Reshaping a nanobody against a DUF6794 domain-containing protein

We began with a nanobody whose CDR2 and CDR3 rested on a largely helical face of the target, a DUF6794 domain-containing protein from a Methylobacteriaceae bacterium.

Target sequence: MMESEARFEIEELVEKLTPEDRKLLRDMSESELIQLHLGYGMWLRNQFRRGELPHLFKSCSARIRSEDRSFDAISTVAIREIWLHIRAAR

Starting nanobody: QVQLVESGGGLVQAGGSLRLSCAASGRSLRDYLVGWFRQAQGKEREFVATIDWSETYTYYTNSVKGRFTISRDDATNTVYLQMNSLKPEDTAIYYCAANQDQRTMRVKKAEGYDYWGQGTQVTVSS

In silico complex, binder last:
């Protein structure tokens, strides 16, 4: 479960996507999400470094199970959570 | 508004090396996604490599991995493509491209980039 503040930040991110990018993301399989590591994933990591999206950052950081606390690992969790949100919205 | 100018192309023998430069003016490339594309005669423009200015993340098309290195120089607002072990199949016009809004989900596609240079010819002879 994503906390309500983090979910609100995801909703804002999704609202800023074009309809075409929402459809692209919704139609991706989980194994394809690695393709977003550059571009969108790069942008997310920059937002996290700047202190933007603090609730999403904190929530995703807490969900990493091991020693890998890199921005790469955190953004991977965040991309998956955004993807799950879009697919759940039908 | 950013303008991009490629340089460093030329004729080289197979196995040789070239270093391409993409010099930017008008704006710092600091917050831009920057990529290299190439177009061989009679073919579609294809992705080669991309780099994140805020971190040293890079991505390469499979045919150039281990041979090409993308890098940047903050002092000169320039992105480089070091091309080693060149093959005749690398012959193409090489384009530098940039996207200000880093949020693109299409980093390997030309439509993910808003600004383009004029290109520099690379010819690899056998």
């Amino acid at each position: 479960m994503m906390e309500s503040e983090a979910r609100f930040e995801i909703e804002e991110l999704v609202e800023k996507l074009t309809p075409e990018d929402r459809k692209l993301l919704r139609d991706m399989s989980e194994s394809e999400l690695i393709q977003l590591h550059l571009g969108y994933g790069m942008w997310l990591r920059n937002q996290f470094r700047r202190g933007e999206l603090p609730h999403l950052f904190k929530s995703c950081s807490a969900r990493i199970r091991s020693e890998d606390r890199s921005f790469d690992a955190i953004s991977t969790v965040a991309i998956r959570e955004i993807w799950l949100h879009i697919r759940a919205a039908r | 508004q950013v303008q991009l100018v490629e340089s460093g192309g030329g004729l080289v023998q197979a196995g040789g090396s070239l270093r391409l430069s993409c010099a930017a003016s008008g704006r710092s490339l600091r917050d831009y996604l920057v990529g290299w594309f190439r177009q061989a005669q009679g073919k579609e423009r294809e992705f080669v490599a991309t780099i994140d200015w805020s971190e040293t993340y890079t991505y390469y098309t499979n045919s150039v991995k281990g041979r090409f290195t993308i890098s940047r120089d903050d002092a000169t607002n320039t992105v480089y493509l070091q091309m080693n072990s060149l093959k005749p199949e690398d012959t193409a016009i090489y384009y530098c491209a940039a996207n200000q809004d880093q949020r693109t989900m299409r980093v390997k596609k030309a439509e993910g980039y808003d600004y383009w240079g004029q290109g520099t010819q690379v010819t690899v002879s056998s």

Numbering is sequential along each chain, with no antibody scheme. CDR2 lay against target L38, in a loop, and the helical residues M42, R45 and D72. CDR3 covered target Y40 and W43 and reached across to D21. All structures and outcomes here were predicted by a model, and none was measured in the laboratory.

1. The first variant carried three CDR2 replacements: D to Y at position 52, E to R at 55 and Y to W at 59. D52 had touched target M42, Y59 had touched target L38, and E55 had no regular partner. It ranked lower than the starting design, which remained the parent sequence. Its placement was uncertain, so contacts could not explain the loss.

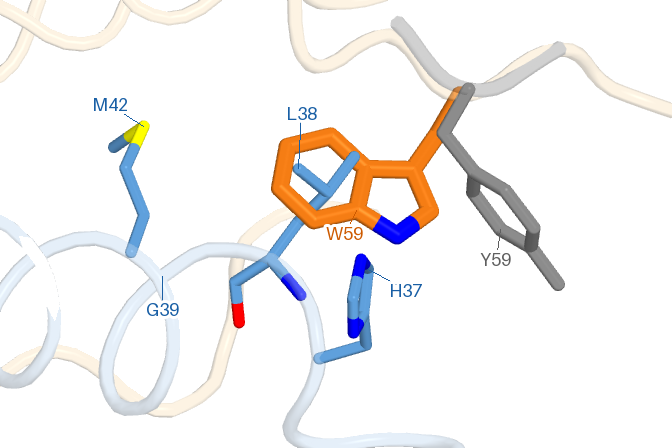
Y to W at position 59, overlaid on the parent pose near target H37, L38, G39 and M42, with the old side chain gray, the new orange and the target blue. These views use one predicted model apiece and draw its polar contacts as dashes; the discussion ignores those that don't recur across predictions.

2. Next came T to F at position 50 and D to L at 52, where the old residues grazed target L38 and leaned on target M42, respectively. The pair was computed to be unfavorable and was dropped. No reliable pose emerged, though two larger hydrophobic groups may have crowded this patch.

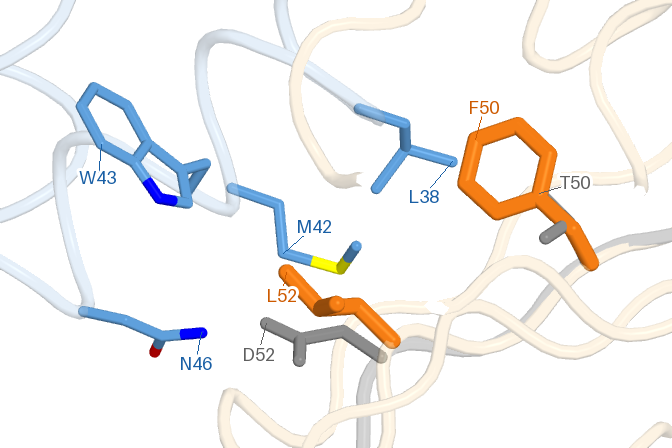
D to L at position 52 and T to F at 50, overlaid on the parent pose near target L38 and M42.

3. In CDR3, we had N to S at position 99, Q to E at 102 and M to I at 105. N99 had no lasting contact, Q102 met target M42 and W43 and hydrogen-bonded to N46, and M105 lay among target L17, D21, L25, L36 and Y40. Predicted affinity increased, and this became the parent sequence. S99 stayed free, E102 kept only W43, I105 exchanged L17 and L25 for target L24, and binder L33 left M42. The stiffer isoleucine may have suited this leucine-rich site, but its effect was not isolated.

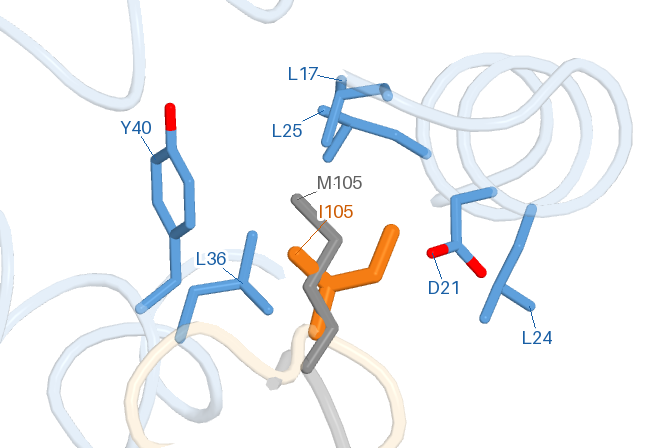
M to I at position 105, among target L17, D21, L24, L25, L36 and Y40.

4. E to D at position 111 shortened a CDR3 residue with no steady hold on the target. The variant scored above the parent sequence and replaced it. D111 found no partner either, leaving the gain unexplained by contacts.

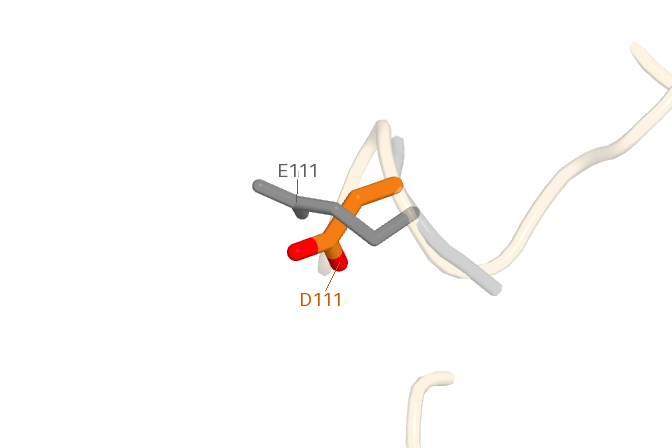
E to D at position 111, with no target residue close enough to draw.

5. This variant combined T to Y at position 50, T to I at 58 and V to Q at 107. All three old residues brushed target L38, and V107 also brushed target Q35. Predicted affinity decreased sharply, so the parent sequence stood. The complex could not be modelled confidently. An aromatic ring at 50 had again accompanied a loss, perhaps for lack of room.

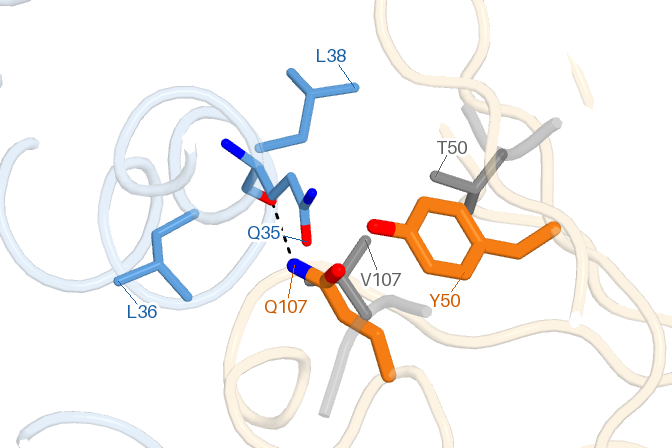
V to Q at position 107 and T to Y at 50, near target Q35, L36 and L38.

6. Then came D to W at position 52 and Y to V at 57. D52 sat against target L38 and M42, while Y57 lay on target H37, L38 and D72, hydrogen-bonding to the last. The pair was predicted to be strongly deleterious and was discarded. There was no dependable pose. Valine lacks tyrosine's reach and hydroxyl, a plausible cost, although the bulky tryptophan could also have been responsible.

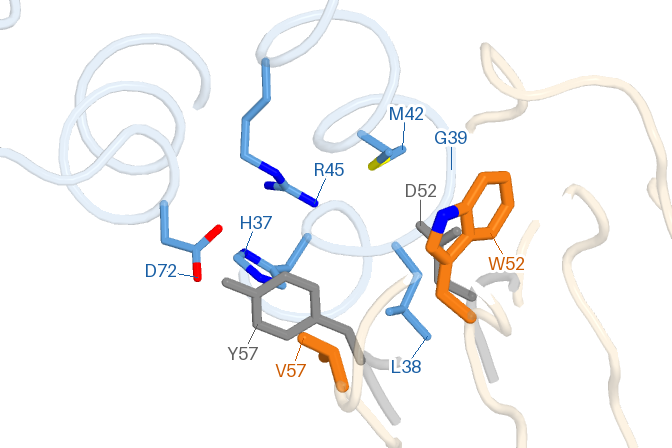
Y to V at position 57 and D to W at 52, near target H37, L38, M42 and D72.

7. Q to S at position 100 came with K to V at 108. Q100 had no regular contact, and K108 rested on target Q35. This variant ranked higher and became the parent sequence. S100 remained free and V108 kept Q35, while binder R106 gained a hydrogen bond to the target E20 backbone and binder V107 settled onto target L38. The benefit may have come from repositioning these neighbours.

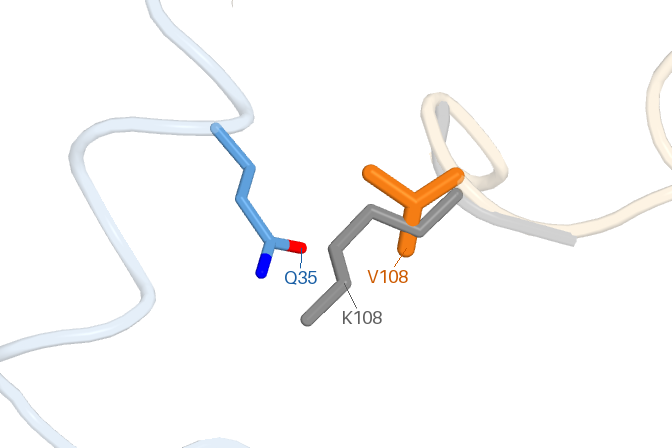
K to V at position 108, beside target Q35.

8. Two replacements trimmed side chains: Y to A at position 59 and I to V at 105. Y59 had covered target I34 and Q35, and I105 met target D21, L24, L36 and Y40. The variant scored far below the parent sequence and was set aside. A59 only skimmed target L38, and V105 lost L24. Binder E55 lost a salt bridge to target R45, although binder W53 and Y57 picked up target M42 and R45, respectively. Reduced packing at either trimmed site probably contributed.

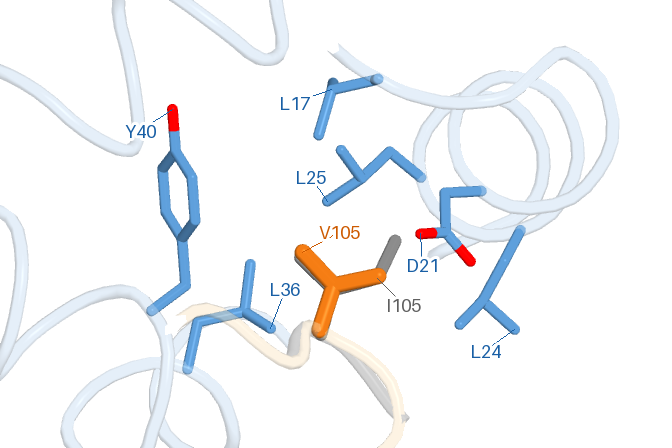
I to V at position 105, among target D21, L24, L36 and Y40.

9. S to T at position 54 added a methyl group to a residue that just reached target M42. It was predicted to be neutral and was not kept. T54 packed more fully against M42, apparently to little advantage.

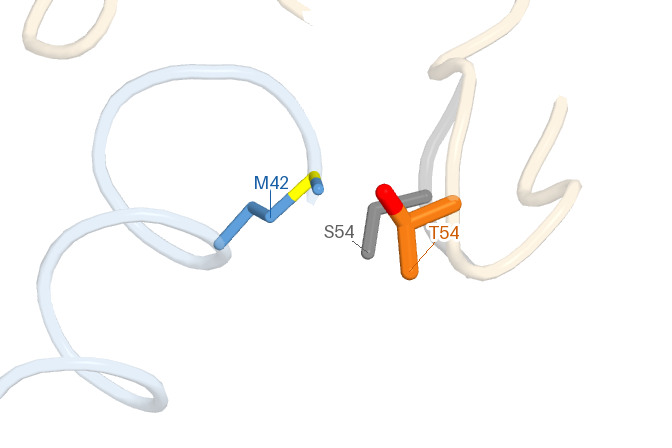
S to T at position 54, beside target M42.

10. D to E at position 52 was paired with R to G at 103. D52 touched target L38 and M42 and formed a salt bridge with R45, while R103 lay on target W43. The variant ranked about level, leaving the parent sequence unchanged. E52 kept its packing but traded the bridge for a hydrogen bond to the target G39 backbone. G103 only grazed target G39, Y40 and W43. Either the lost contacts mattered little, or the new bond offset them.

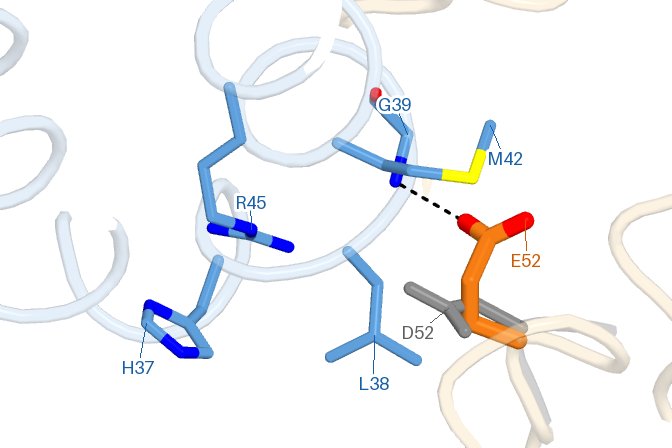
D to E at position 52, near target L38, G39, M42 and R45.

11. Next were E to D at position 55 and R to Y at 106. E55 formed salt bridges with target R45 and R49, close to the like-charged D72. R106 paired with target D21, hydrogen-bonded to the E20 backbone and leaned on L24. The combination was computed to be highly unfavorable and was rejected. Its pose was unresolved, but a shorter acid and a lost positive charge could have disrupted ion pairs on both loops.

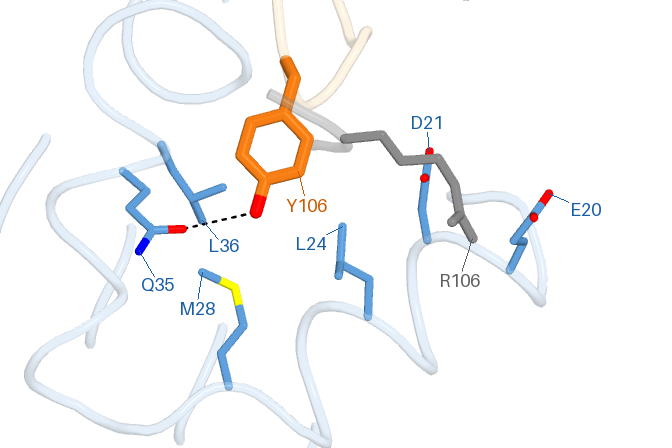
R to Y at position 106, near target E20, D21 and L24.

12. D to M at position 52 came with S to I at 54. D52 still engaged target L38, M42 and R45, and S54 lightly touched M42. Predicted affinity was essentially unchanged, and the parent sequence stayed. M52 packed against target L38, G39 and M42 without the salt bridge, while I54 remained marginal. Like glutamate, methionine is unbranched and flexible, which may explain why both were accommodated.

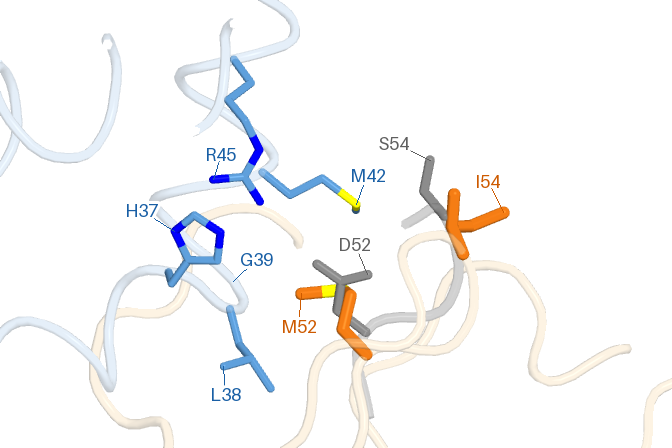
D to M at position 52 and S to I at 54, near target L38, G39, M42 and R45.

13. T to S at position 56 altered a CDR2 residue without a consistent target partner. The variant scored about the same and was not carried forward. S56 also stayed clear, so the methyl group probably mattered little.

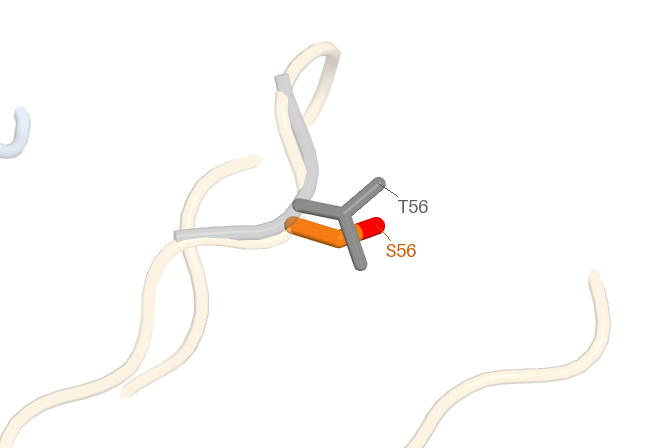
T to S at position 56, with no target residue in drawing range.

14. R to S at position 30, in CDR1, accompanied W to A at 53, in CDR2. Neither old residue contacted the target steadily. The pair was predicted to be beneficial and entered the parent sequence. S30 remained free, but A53 now rested on target M42. Removing the large ring may have let the loop sit closer, though either replacement could have supplied the gain.

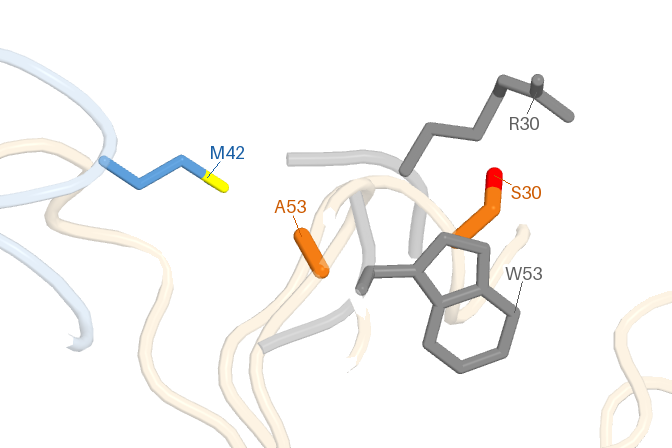
W to A at position 53 and R to S at 30, with target M42.

15. Here the replacements were adjacent, R to Y at position 106 and V to P at 107. R106 held target E20, D21 and L24, and V107 lay against target L38. The variant ranked far lower and was dropped. It could not be placed with confidence. Both variants with Y106 had fared badly, suggesting that the arginine mattered, although proline might also have distorted the loop.

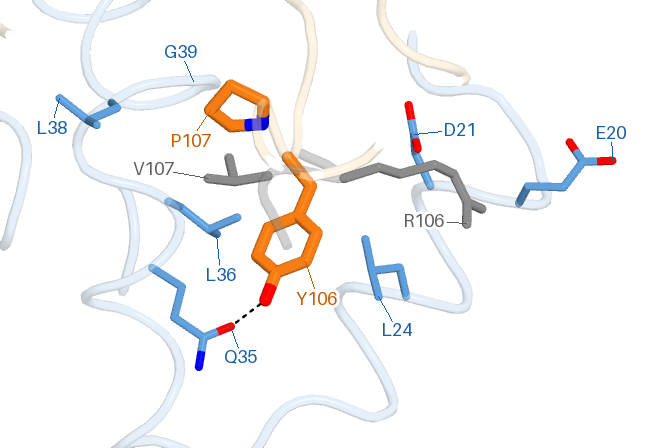
R to Y at position 106 and V to P at 107, near target E20, D21, L24 and L38.

16. R to L at position 103 came with T to S at 104. R103 leaned on target W43, and T104 shared a backbone-to-backbone hydrogen bond with target Y40. Predicted affinity decreased greatly, and the parent sequence was retained. Yet L103 touched both Y40 and W43, and S104 kept the bond, so contacts did not explain the loss. Since glycine had been tolerated at 103, one possibility is that threonine's branch helped shape the loop.

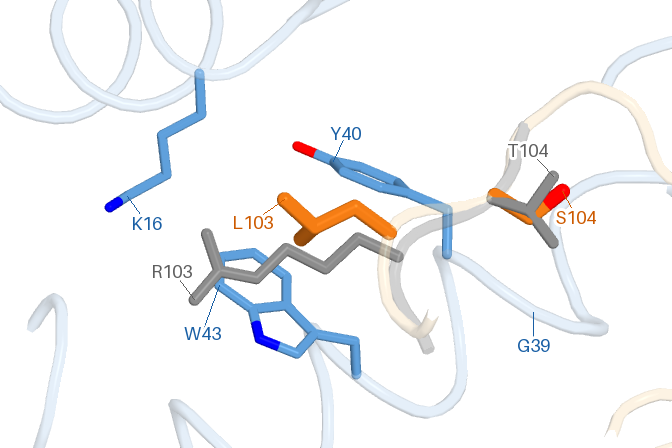
R to L at position 103 and T to S at 104, near target K16, G39, Y40 and W43.

The best design was therefore variant 14, which ranked far higher than the start and had a confidently predicted interface. It carried the replacements from variants 3, 4, 7 and 14, giving S30, A53, S99, S100, E102, I105, V108 and D111.

Final nanobody: QVQLVESGGGLVQAGGSLRLSCAASGRSLSDYLVGWFRQAQGKEREFVATIDASETYTYYTNSVKGRFTISRDDATNTVYLQMNSLKPEDTAIYYCAASSDERTIRVVKADGYDYWGQGTQVTVSS

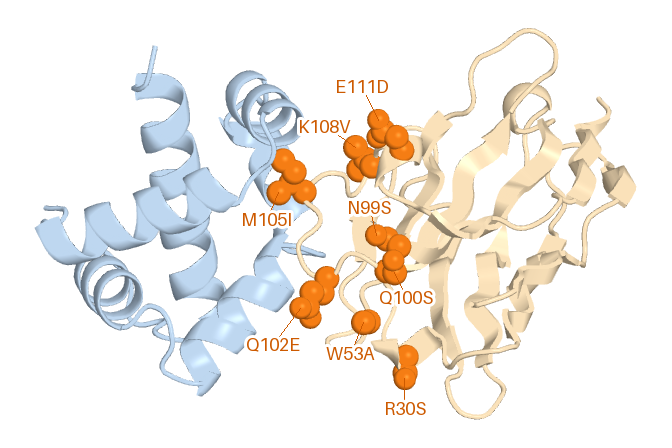
The final complex, with the target pale blue, the binder pale orange and side chains that differ from the start as orange spheres.

So what did this target want from a binder? In CDR3, the predictions favored isoleucine at 105 against target L24, L36 and Y40, arginine at 106 to engage target D21 and E20, and threonine at 104, with its backbone bonded to target Y40. Valines at 107 and 108 covered target L38 and Q35, while binder E102 and R103 rested on target W43.

In CDR2, they favored tyrosines at 57 and 59, facing target D72 and Q35, glutamate at 55 opposite target R45 and R49, and a small residue at 53 beside target M42. Position 52 accepted aspartate, glutamate or methionine.

The predictions disfavored variants with aromatic rings at 50 or 52, leucine at 52, truncated tyrosines, valine at 105, tyrosine at 106, glutamine or proline at 107, or L103 together with S104. Those replacements all came in combinations, so each warning remains an inference. Overall, the favored pattern was snug packing around the target's exposed hydrophobic residues, with complementary charges on either side.